A binder for this PIN domain-containing protein faces a largely helical site where greasy side chains lie among charged ones, many of them acidic. It must cover nonpolar surface without stripping water from charges that then have no partner.

Target sequence: MVLVDTNVLIDVLEDDPQWAEWSVTRLRQLSAAHELAINPIVYAELSLAFEQVEELETVVSDLQLRFMEIPRAALFLAGKAFMRYRRKGGMKHNVLPDFFIGAHAAVAELPLLTRDTRRYRTYFPTVHVISPDA

Starting nanobody (VHH): QLQLVESGGGLVQAGGSMRLSCAASGSIYTFVMGWHRQAPGKQRELVAAIGIVKTAYDDSVKGRFTISRDNTKNTVYLQMNSLKVEDTAVYYCARWNLIRFSPDYWGQGTQVTVSS

A model of the two together, with the target as the first chain:
Amino acid sequence: MVLVDTNVLIDVLEDDPQWAEWSVTRLRQLSAAHELAINPIVYAELSLAFEQVEELETVVSDLQLRFMEIPRAALFLAGKAFMRYRRKGGMKHNVLPDFFIGAHAAVAELPLLTRDTRRYRTYFPTVHVISPDA
Amino acid sequence: QLQLVESGGGLVQAGGSMRLSCAASGSIYTFVMGWHRQAPGKQRELVAAIGIVKTAYDDSVKGRFTISRDNTKNTVYLQMNSLKVEDTAVYYCARWNLIRFSPDYWGQGTQVTVSS
């Protein structure tokens, strides 16, 4: 099971001129050997691109994405990781999507497919991050 | 601007096979591509789609038709086996826009005629 971050899916949906090919390649490679998943946070972020829920549900089905609920332990960890972020001088006032996504991957012991690794490596160092950087 | 050009249609006997090709003037790698058909007097219908991860088929062609792509040639194929007279139609290649959930580019079509 691989948890997929929003940025990878948006690259594909918007045909990002820099990243769409990388994101498509990794989604195809990983789906051949693993089930791909999204969580409620990723789903909510994806919703910004669509006017109707049925359109998003069709994309979720076409990409064969499993919807996984976030465990309560991961919700708690997200809050604690966000408190460390603020103690280190982080300026955001609300728990960022990355903390929910990273905490879910950490608690459920899932590899995380993402283009943007900095916060995940900082606050969730046990997570196996699959990314463009070597 | 994107051009889609279908080829490979023609006359075939029932029970025969045929392969359609759709050449794109640009990259199709990151897109959902589809084959549609329009029989005389009918509306255009989706036959098969090849997505990022999975393929989908109309129930009437499952097990007989196979959609595939060659991304290095920017080409989509439709392998049609066990053809029936009911498969007679003009076949169109399309590129889908996932956000609008509709085709945004169409080919000119290629005629497939299945004789008994």
């Amino acid at each position: 099971m691989v948890l997929v971050d929003t940025n990878v899916l948006i690259d594909v949906l918007e045909d990002d001129p820099q990243w769409a090919e990388w994101s498509v390649t990794r989604l195809r490679q990983l789906s051949a050997a693993h089930e791909l998943a999204i969580n409620p946070i990723v789903y909510a972020e994806l919703s910004l691109a669509f006017e109707q829920v049925e359109e998003l549900e069709t994309v979720v089905s076409d990409l064969q994405l499993r919807f996984m609920e976030i465990p309560r332990a991961a919700l708690f960890l997200a809050g604690k990781a966000f408190m460390r972020y603020r103690r280190k001088g982080g300026m955001k006032h609300n728990v960022l999507p990355d903390f929910f996504i990273g905490a879910h991957a950490a608690v459920a012991e899932l590899p995380l497919l993402t283009r943007d690794t900095r916060r995940y490596r900082t606050y969730f160092p046990t997570v196996h991050v699959i990314s463009p950087d070597a | 601007q994107l051009q889609l050009v279908e080829s490979g249609g023609g006359l075939v006997q029932a029970g025969g096979s045929m392969r359609l090709s759709c050449a794109a003037s640009g990259s199709i790698y990151t897109f959902v591509m589809g084959w549609h058909r329009q029989a005389p007097g009918k509306q255009r219908e989706l036959v098969a789609a090849i997505g990022i991860v999975k393929t989908a088929y109309d129930d009437s062609v499952k097990g007989r038709f196979t959609i595939s792509r060659d991304n290095t040639k920017n080409t989509v194929y439709l392998q049609m086996n066990s053809l029936k007279v009911e498969d007679t139609a003009v076949y169109y290649c399309a590129r889908w826009n996932l956000i609008r959930f509709s085709p945004d580019y169409w080919g000119q079509g290629t005629q497939v005629t299945v004789s008994s």

Structures and binding effects alike come from computational prediction, not measurement. Numbering runs sequentially along each chain rather than by an antibody scheme, and each mutant makes its swaps in the best design so far.

## Mutant 1

Problem: The starting nanobody has no reliable placement on the target. What does I52->L in CDR2 do?

Solution: It is predicted to bind worse and is dropped. Leucine only shifts the side chain's branch point, and with the placement still uncertain, contacts offer no explanation.

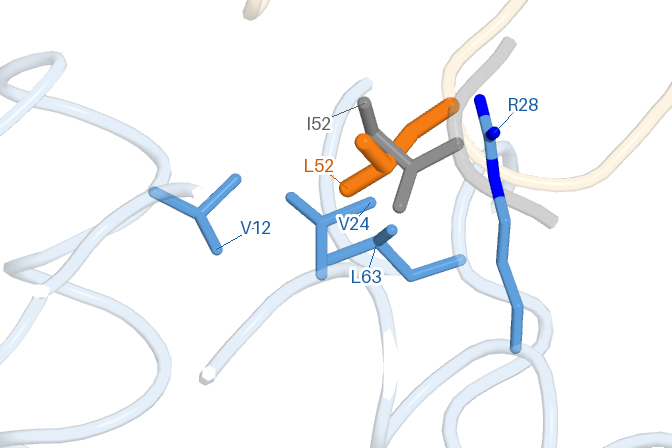
I52->L near target V12, V24, R28 and L63, with the old side chain gray, the new one orange and target residues blue. Dashes in these pictures mark polar contacts in a single prediction; the text follows the consensus of the predictions, so the two can differ.

## Mutant 2

Problem: Binder K54, also in CDR2, has no assignable partners yet. How does K54->H fare?

Solution: The modelled interface deteriorates, so lysine stays. Histidine is shorter and mostly neutral, but neither design docks dependably enough to reveal a cause.

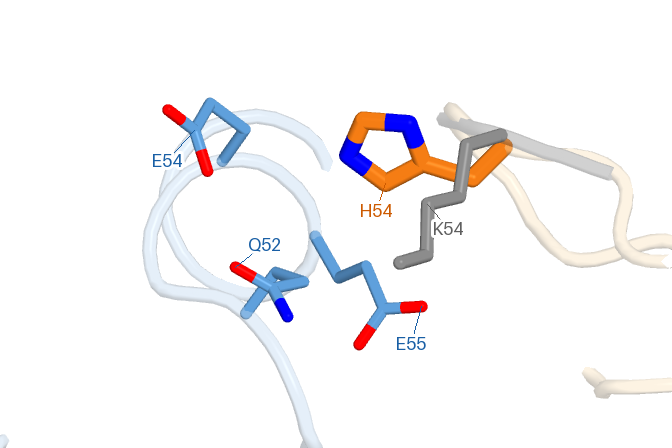
K54->H near target Q52, E54 and E55, with the old binder overlaid on the new pose.

## Mutant 3

Problem: The contacts of binder V53 are likewise unknown. What follows from V53->L?

Solution: The mutant is predicted to bind better and becomes the best design so far. A defined pose emerges, with L53 against target R28, S31, L63 and Q64. Leucine probably reaches surface that valine cannot.

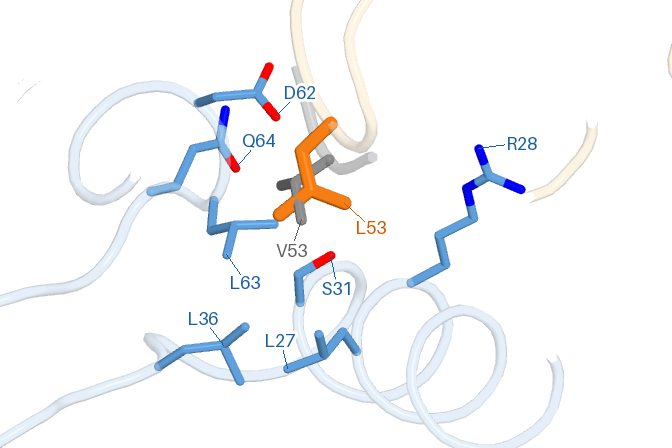
V53->L among target R28, S31, L63 and Q64.

## Mutant 4

Problem: In CDR1, Y29 lies against target E21, V24 and R28, hydrogen-bonds to T25 and has a backbone hydrogen bond with R28. Binder F31 touches target D15. What about Y29->A + F31->R?

Solution: The pair is predicted to destabilize the complex greatly and is discarded. No dependable pose remains. Losing two aromatic rings may cost packing, but neither swap is isolated.

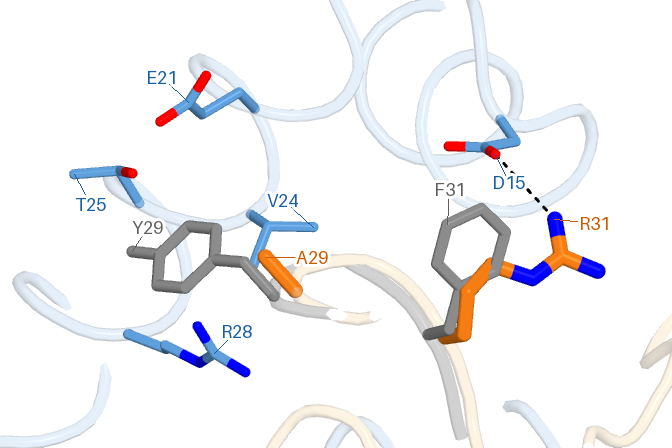
Y29->A + F31->R beside target D15, E21, V24, T25 and R28.

## Mutant 5

Problem: Binder K54 now hydrogen-bonds to target S61 and rests against D62. Does K54->V matter?

Solution: Predicted binding is about unchanged, and lysine is retained. Valine touches target D62 and Q64, perhaps offsetting the lost hydrogen bond with packing.

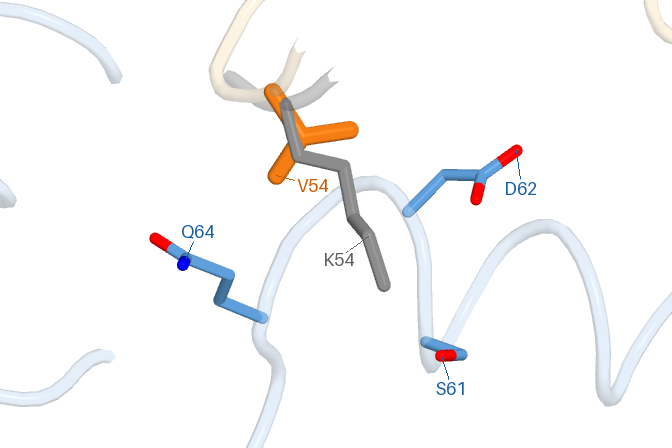
K54->V beside target S61, D62 and Q64.

## Mutant 6

Problem: Binder Y29 hydrogen-bonds to target T25, and binder L53 nestles among target R28, S31, L63 and Q64. How does Y29->F + L53->Y compare?

Solution: It is predicted to bind far worse and is set aside. The docking becomes uncertain. The missing hydroxyl at 29, crowding at 53, or both could be responsible.

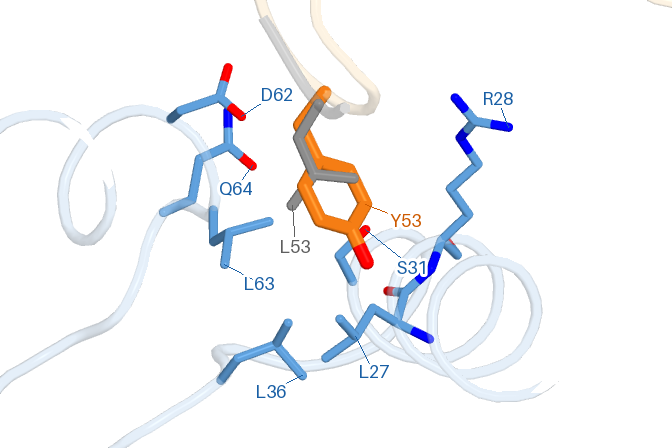
L53->Y overlaid on the earlier pose, near target R28, S31, L63 and Q64.

## Mutant 7

Problem: In CDR3, L98 contacts target L13. What happens with L98->G?

Solution: The modelled interface deteriorates sharply, so leucine stays. The binder loses its defined placement, plausibly because glycine removes a hydrophobic contact and loosens the loop.

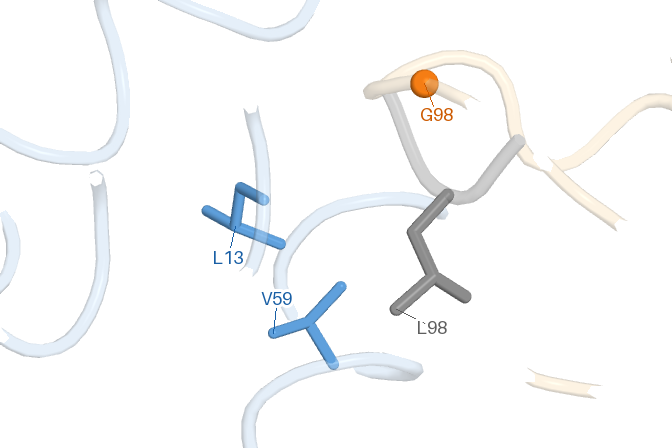
L98->G overlaid on the earlier pose, near target L13 and V59.

## Mutant 8

Problem: Binder Y29 spans target E21, V24, T25 and R28. What does another ring, Y29->H, do there?

Solution: Predicted binding is worse, and the swap is dropped. The pose is unreliable, but a smaller, more polar ring may cover this helix less well.

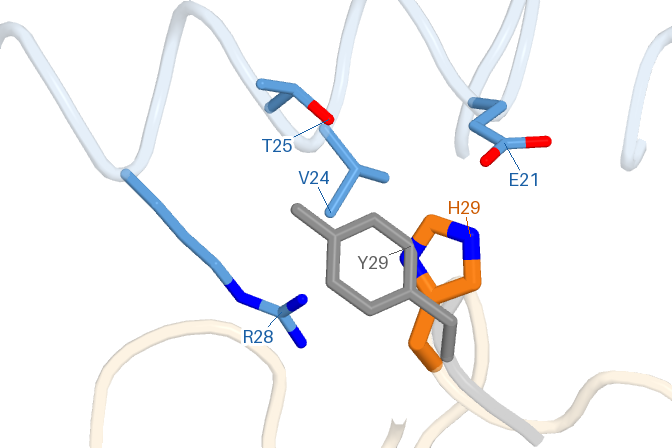
Y29->H beside target E21, V24, T25 and R28.

## Mutant 9

Problem: T30 in CDR1 sits against target A20, E21 and V24. What is the effect of T30->L?

Solution: It is predicted to destabilize the complex severely, so threonine remains. No clear docking survives, suggesting too little room for leucine.

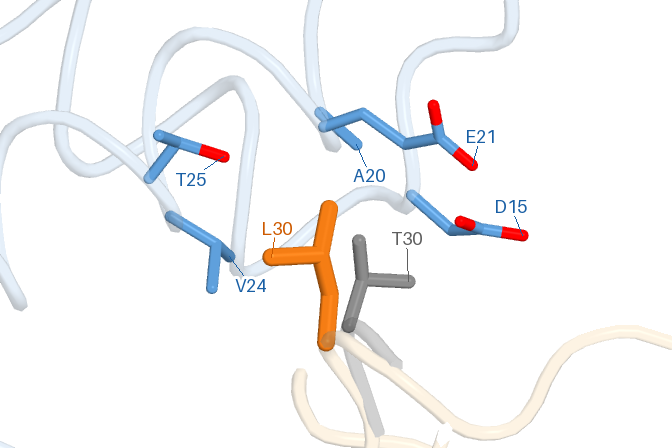
T30->L overlaid on the earlier pose, near target D15, A20, E21 and V24.

## Mutant 10

Problem: Neither A56 in CDR2 nor W96 in CDR3 touches the target consistently. What comes of A56->K + W96->I?

Solution: The modelled interface improves, and both swaps are carried forward. K56 forms a salt bridge with target D62, while I96 finds no lasting partner. Elsewhere, binder I99 gains contact with target F50. Charge pairing or a shift in CDR3 could explain the gain, so neither swap earns sole credit.

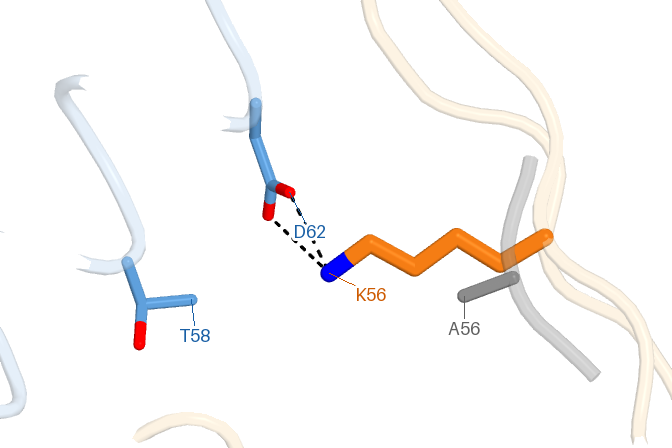
A56->K beside target T58 and D62.

## Mutant 11

Problem: Binder T30 now hydrogen-bonds to target D15 as well as touching A20, E21 and V24. How does T30->H fare?

Solution: The mutant is predicted to bind far worse and is discarded. Its placement is unresolved. Histidine can form hydrogen bonds but, like leucine, is probably too large here.

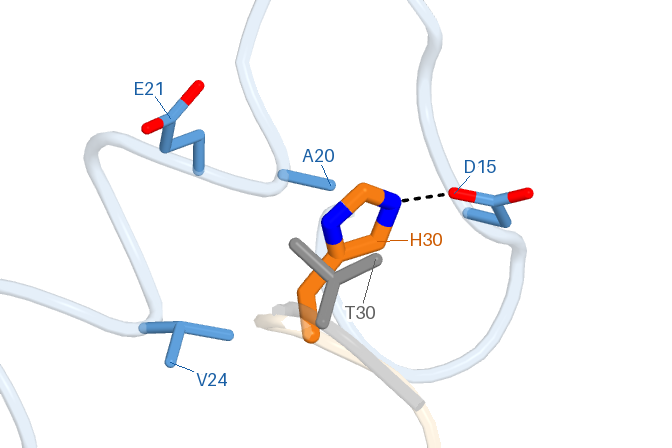
T30->H beside target D15, A20, E21 and V24.

## Mutant 12

Problem: Binder Y29 still lies along target E21, V24 and R28 and bonds to T25. What about Y29->S?

Solution: The modelled interface deteriorates greatly, and tyrosine stays. No trustworthy pose emerges. Serine offers a hydroxyl but presumably cannot replace the ring's reach and packing.

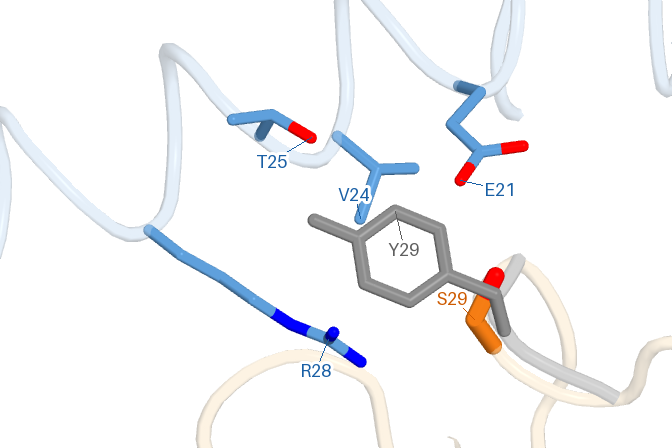
Y29->S beside target E21, V24, T25 and R28.

## Mutant 13

Problem: Binder L98 leans on target L13. What does L98->M change?

Solution: It is predicted to stabilize the complex greatly and joins the best design so far. M98 touches both target V12 and L13, probably because its flexible, unbranched chain fits this hydrophobic patch. Meanwhile, binder L53 gains a backbone hydrogen bond with target Q64, and binder I52 loses contact with target V12.

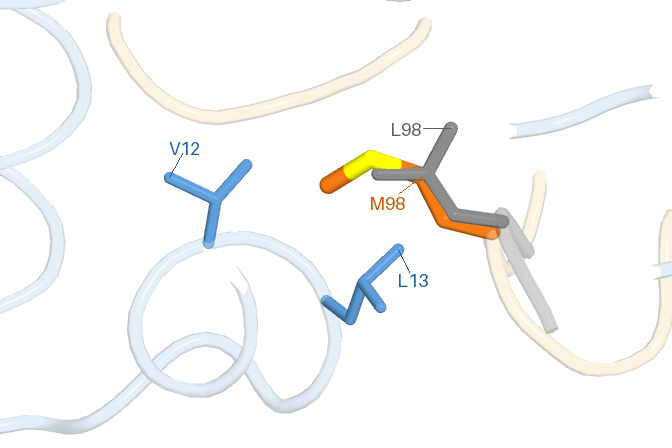
L98->M beside target V12 and L13.

## Mutant 14

Problem: F101 in CDR3 lies against target F50, E55, T58 and V59. How does F101->R compare?

Solution: It is predicted to bind worse and is not kept. Arginine forms a salt bridge with target D62 but retains only T58 among the old partners, and binder L53 loses its backbone bond with target Q64. The charge pair apparently cannot repay the lost packing.

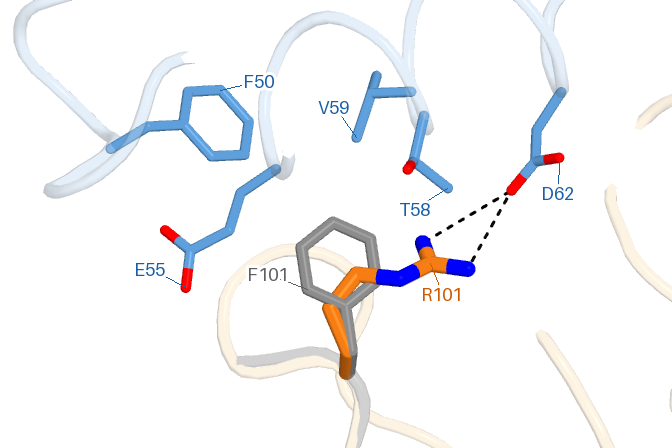
F101->R among target F50, E55, T58, V59 and D62.

## Mutant 15

Problem: With binder M98 in place, Y29 covers target E21, V24, T25 and R28. What does Y29->S do now?

Solution: The modelled interface deteriorates, so tyrosine stays. This time a pose holds: S29 hydrogen-bonds to target E21 and keeps the backbone bond with R28. The ring's packing and its bond to target T25 vanish, as does binder L53's bond with target Q64, which together likely explain the decline.

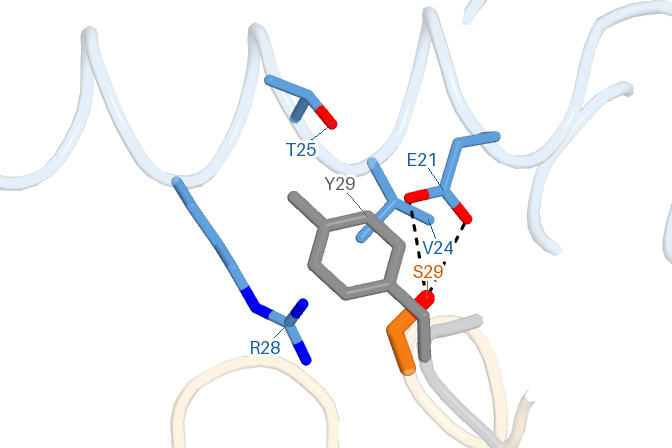
Y29->S near target E21, V24, T25 and R28.

## Mutant 16

Problem: Binder T30 meets target D15, A20, E21 and V24, while I99 in CDR3 touches target L13, A49 and F50. What follows from T30->W + I99->W?

Solution: Predicted binding is far worse, and both swaps are dropped. The binder has no settled position. Crowding at 30 would fit the earlier mutants there, although W99 may contribute.

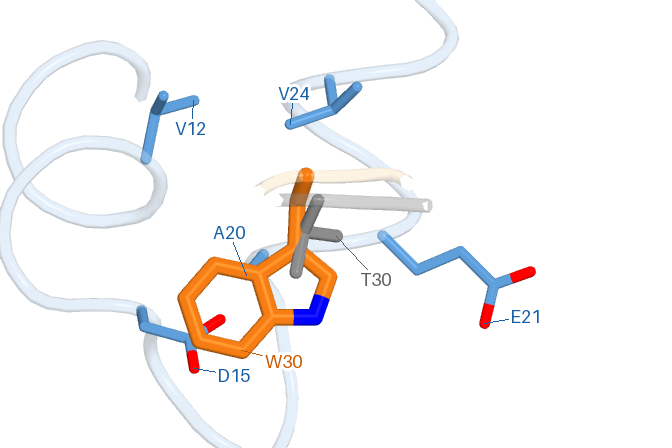
T30->W overlaid on the earlier pose, near target V12, D15, A20, E21 and V24.

## Mutant 17

Problem: R95 in CDR3 forms a salt bridge with target D15, and binder I99 contacts target L13, A49 and F50. What does R95->K + I99->Y do?

Solution: The pair is predicted to destabilize the complex and is set aside. K95 has no stable target partner, while Y99 keeps isoleucine's contacts and adds target E14. The lost salt bridge is a plausible cause, but the swaps are not tested separately.

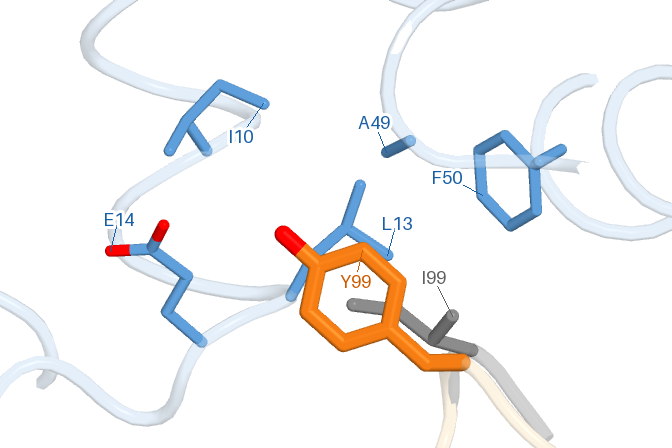
I99->Y among target I10, L13, E14, A49 and F50.

## What this target wants

The best design overall is mutant 13, carrying V53->L + A56->K + W96->I + L98->M. It has a confidently modelled interface and is predicted to bind far better than the start.

Final sequence: QLQLVESGGGLVQAGGSMRLSCAASGSIYTFVMGWHRQAPGKQRELVAAIGILKTKYDDSVKGRFTISRDNTKNTVYLQMNSLKVEDTAVYYCARINMIRFSPDYWGQGTQVTVSS

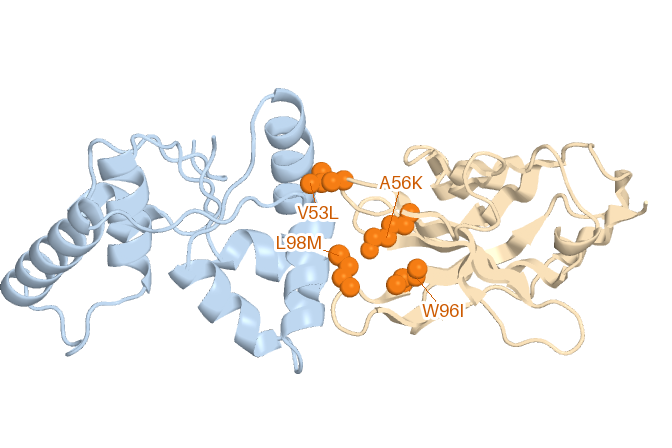
The final complex, with the target pale blue, the binder pale orange and side chains that differ from the start as orange spheres.

In CDR1, the predictions favor tyrosine at 29, lying along the target helix from E21 to R28, and a small threonine at 30 beside target D15. In CDR2, they favor isoleucine at 52 and leucine at 53, both against target L63. In CDR3, they favor hydrophobic cover: methionine at 98 on target V12 and L13, with isoleucine at 99 and phenylalanine at 101 around target F50.

Positive charges complement this packing in the model, with binder R95 pairing with target D15 and binder K54 and K56 with target D62. Valine does about as well at 54 in an earlier design. Binder framework residue R69 sits near the like-charged target R28, a possible repulsion that remains untested.

The predictions argue against enlarging binder position 30, shrinking 29, putting glycine at 98, or trading the aromatic packing at 101 for a salt bridge.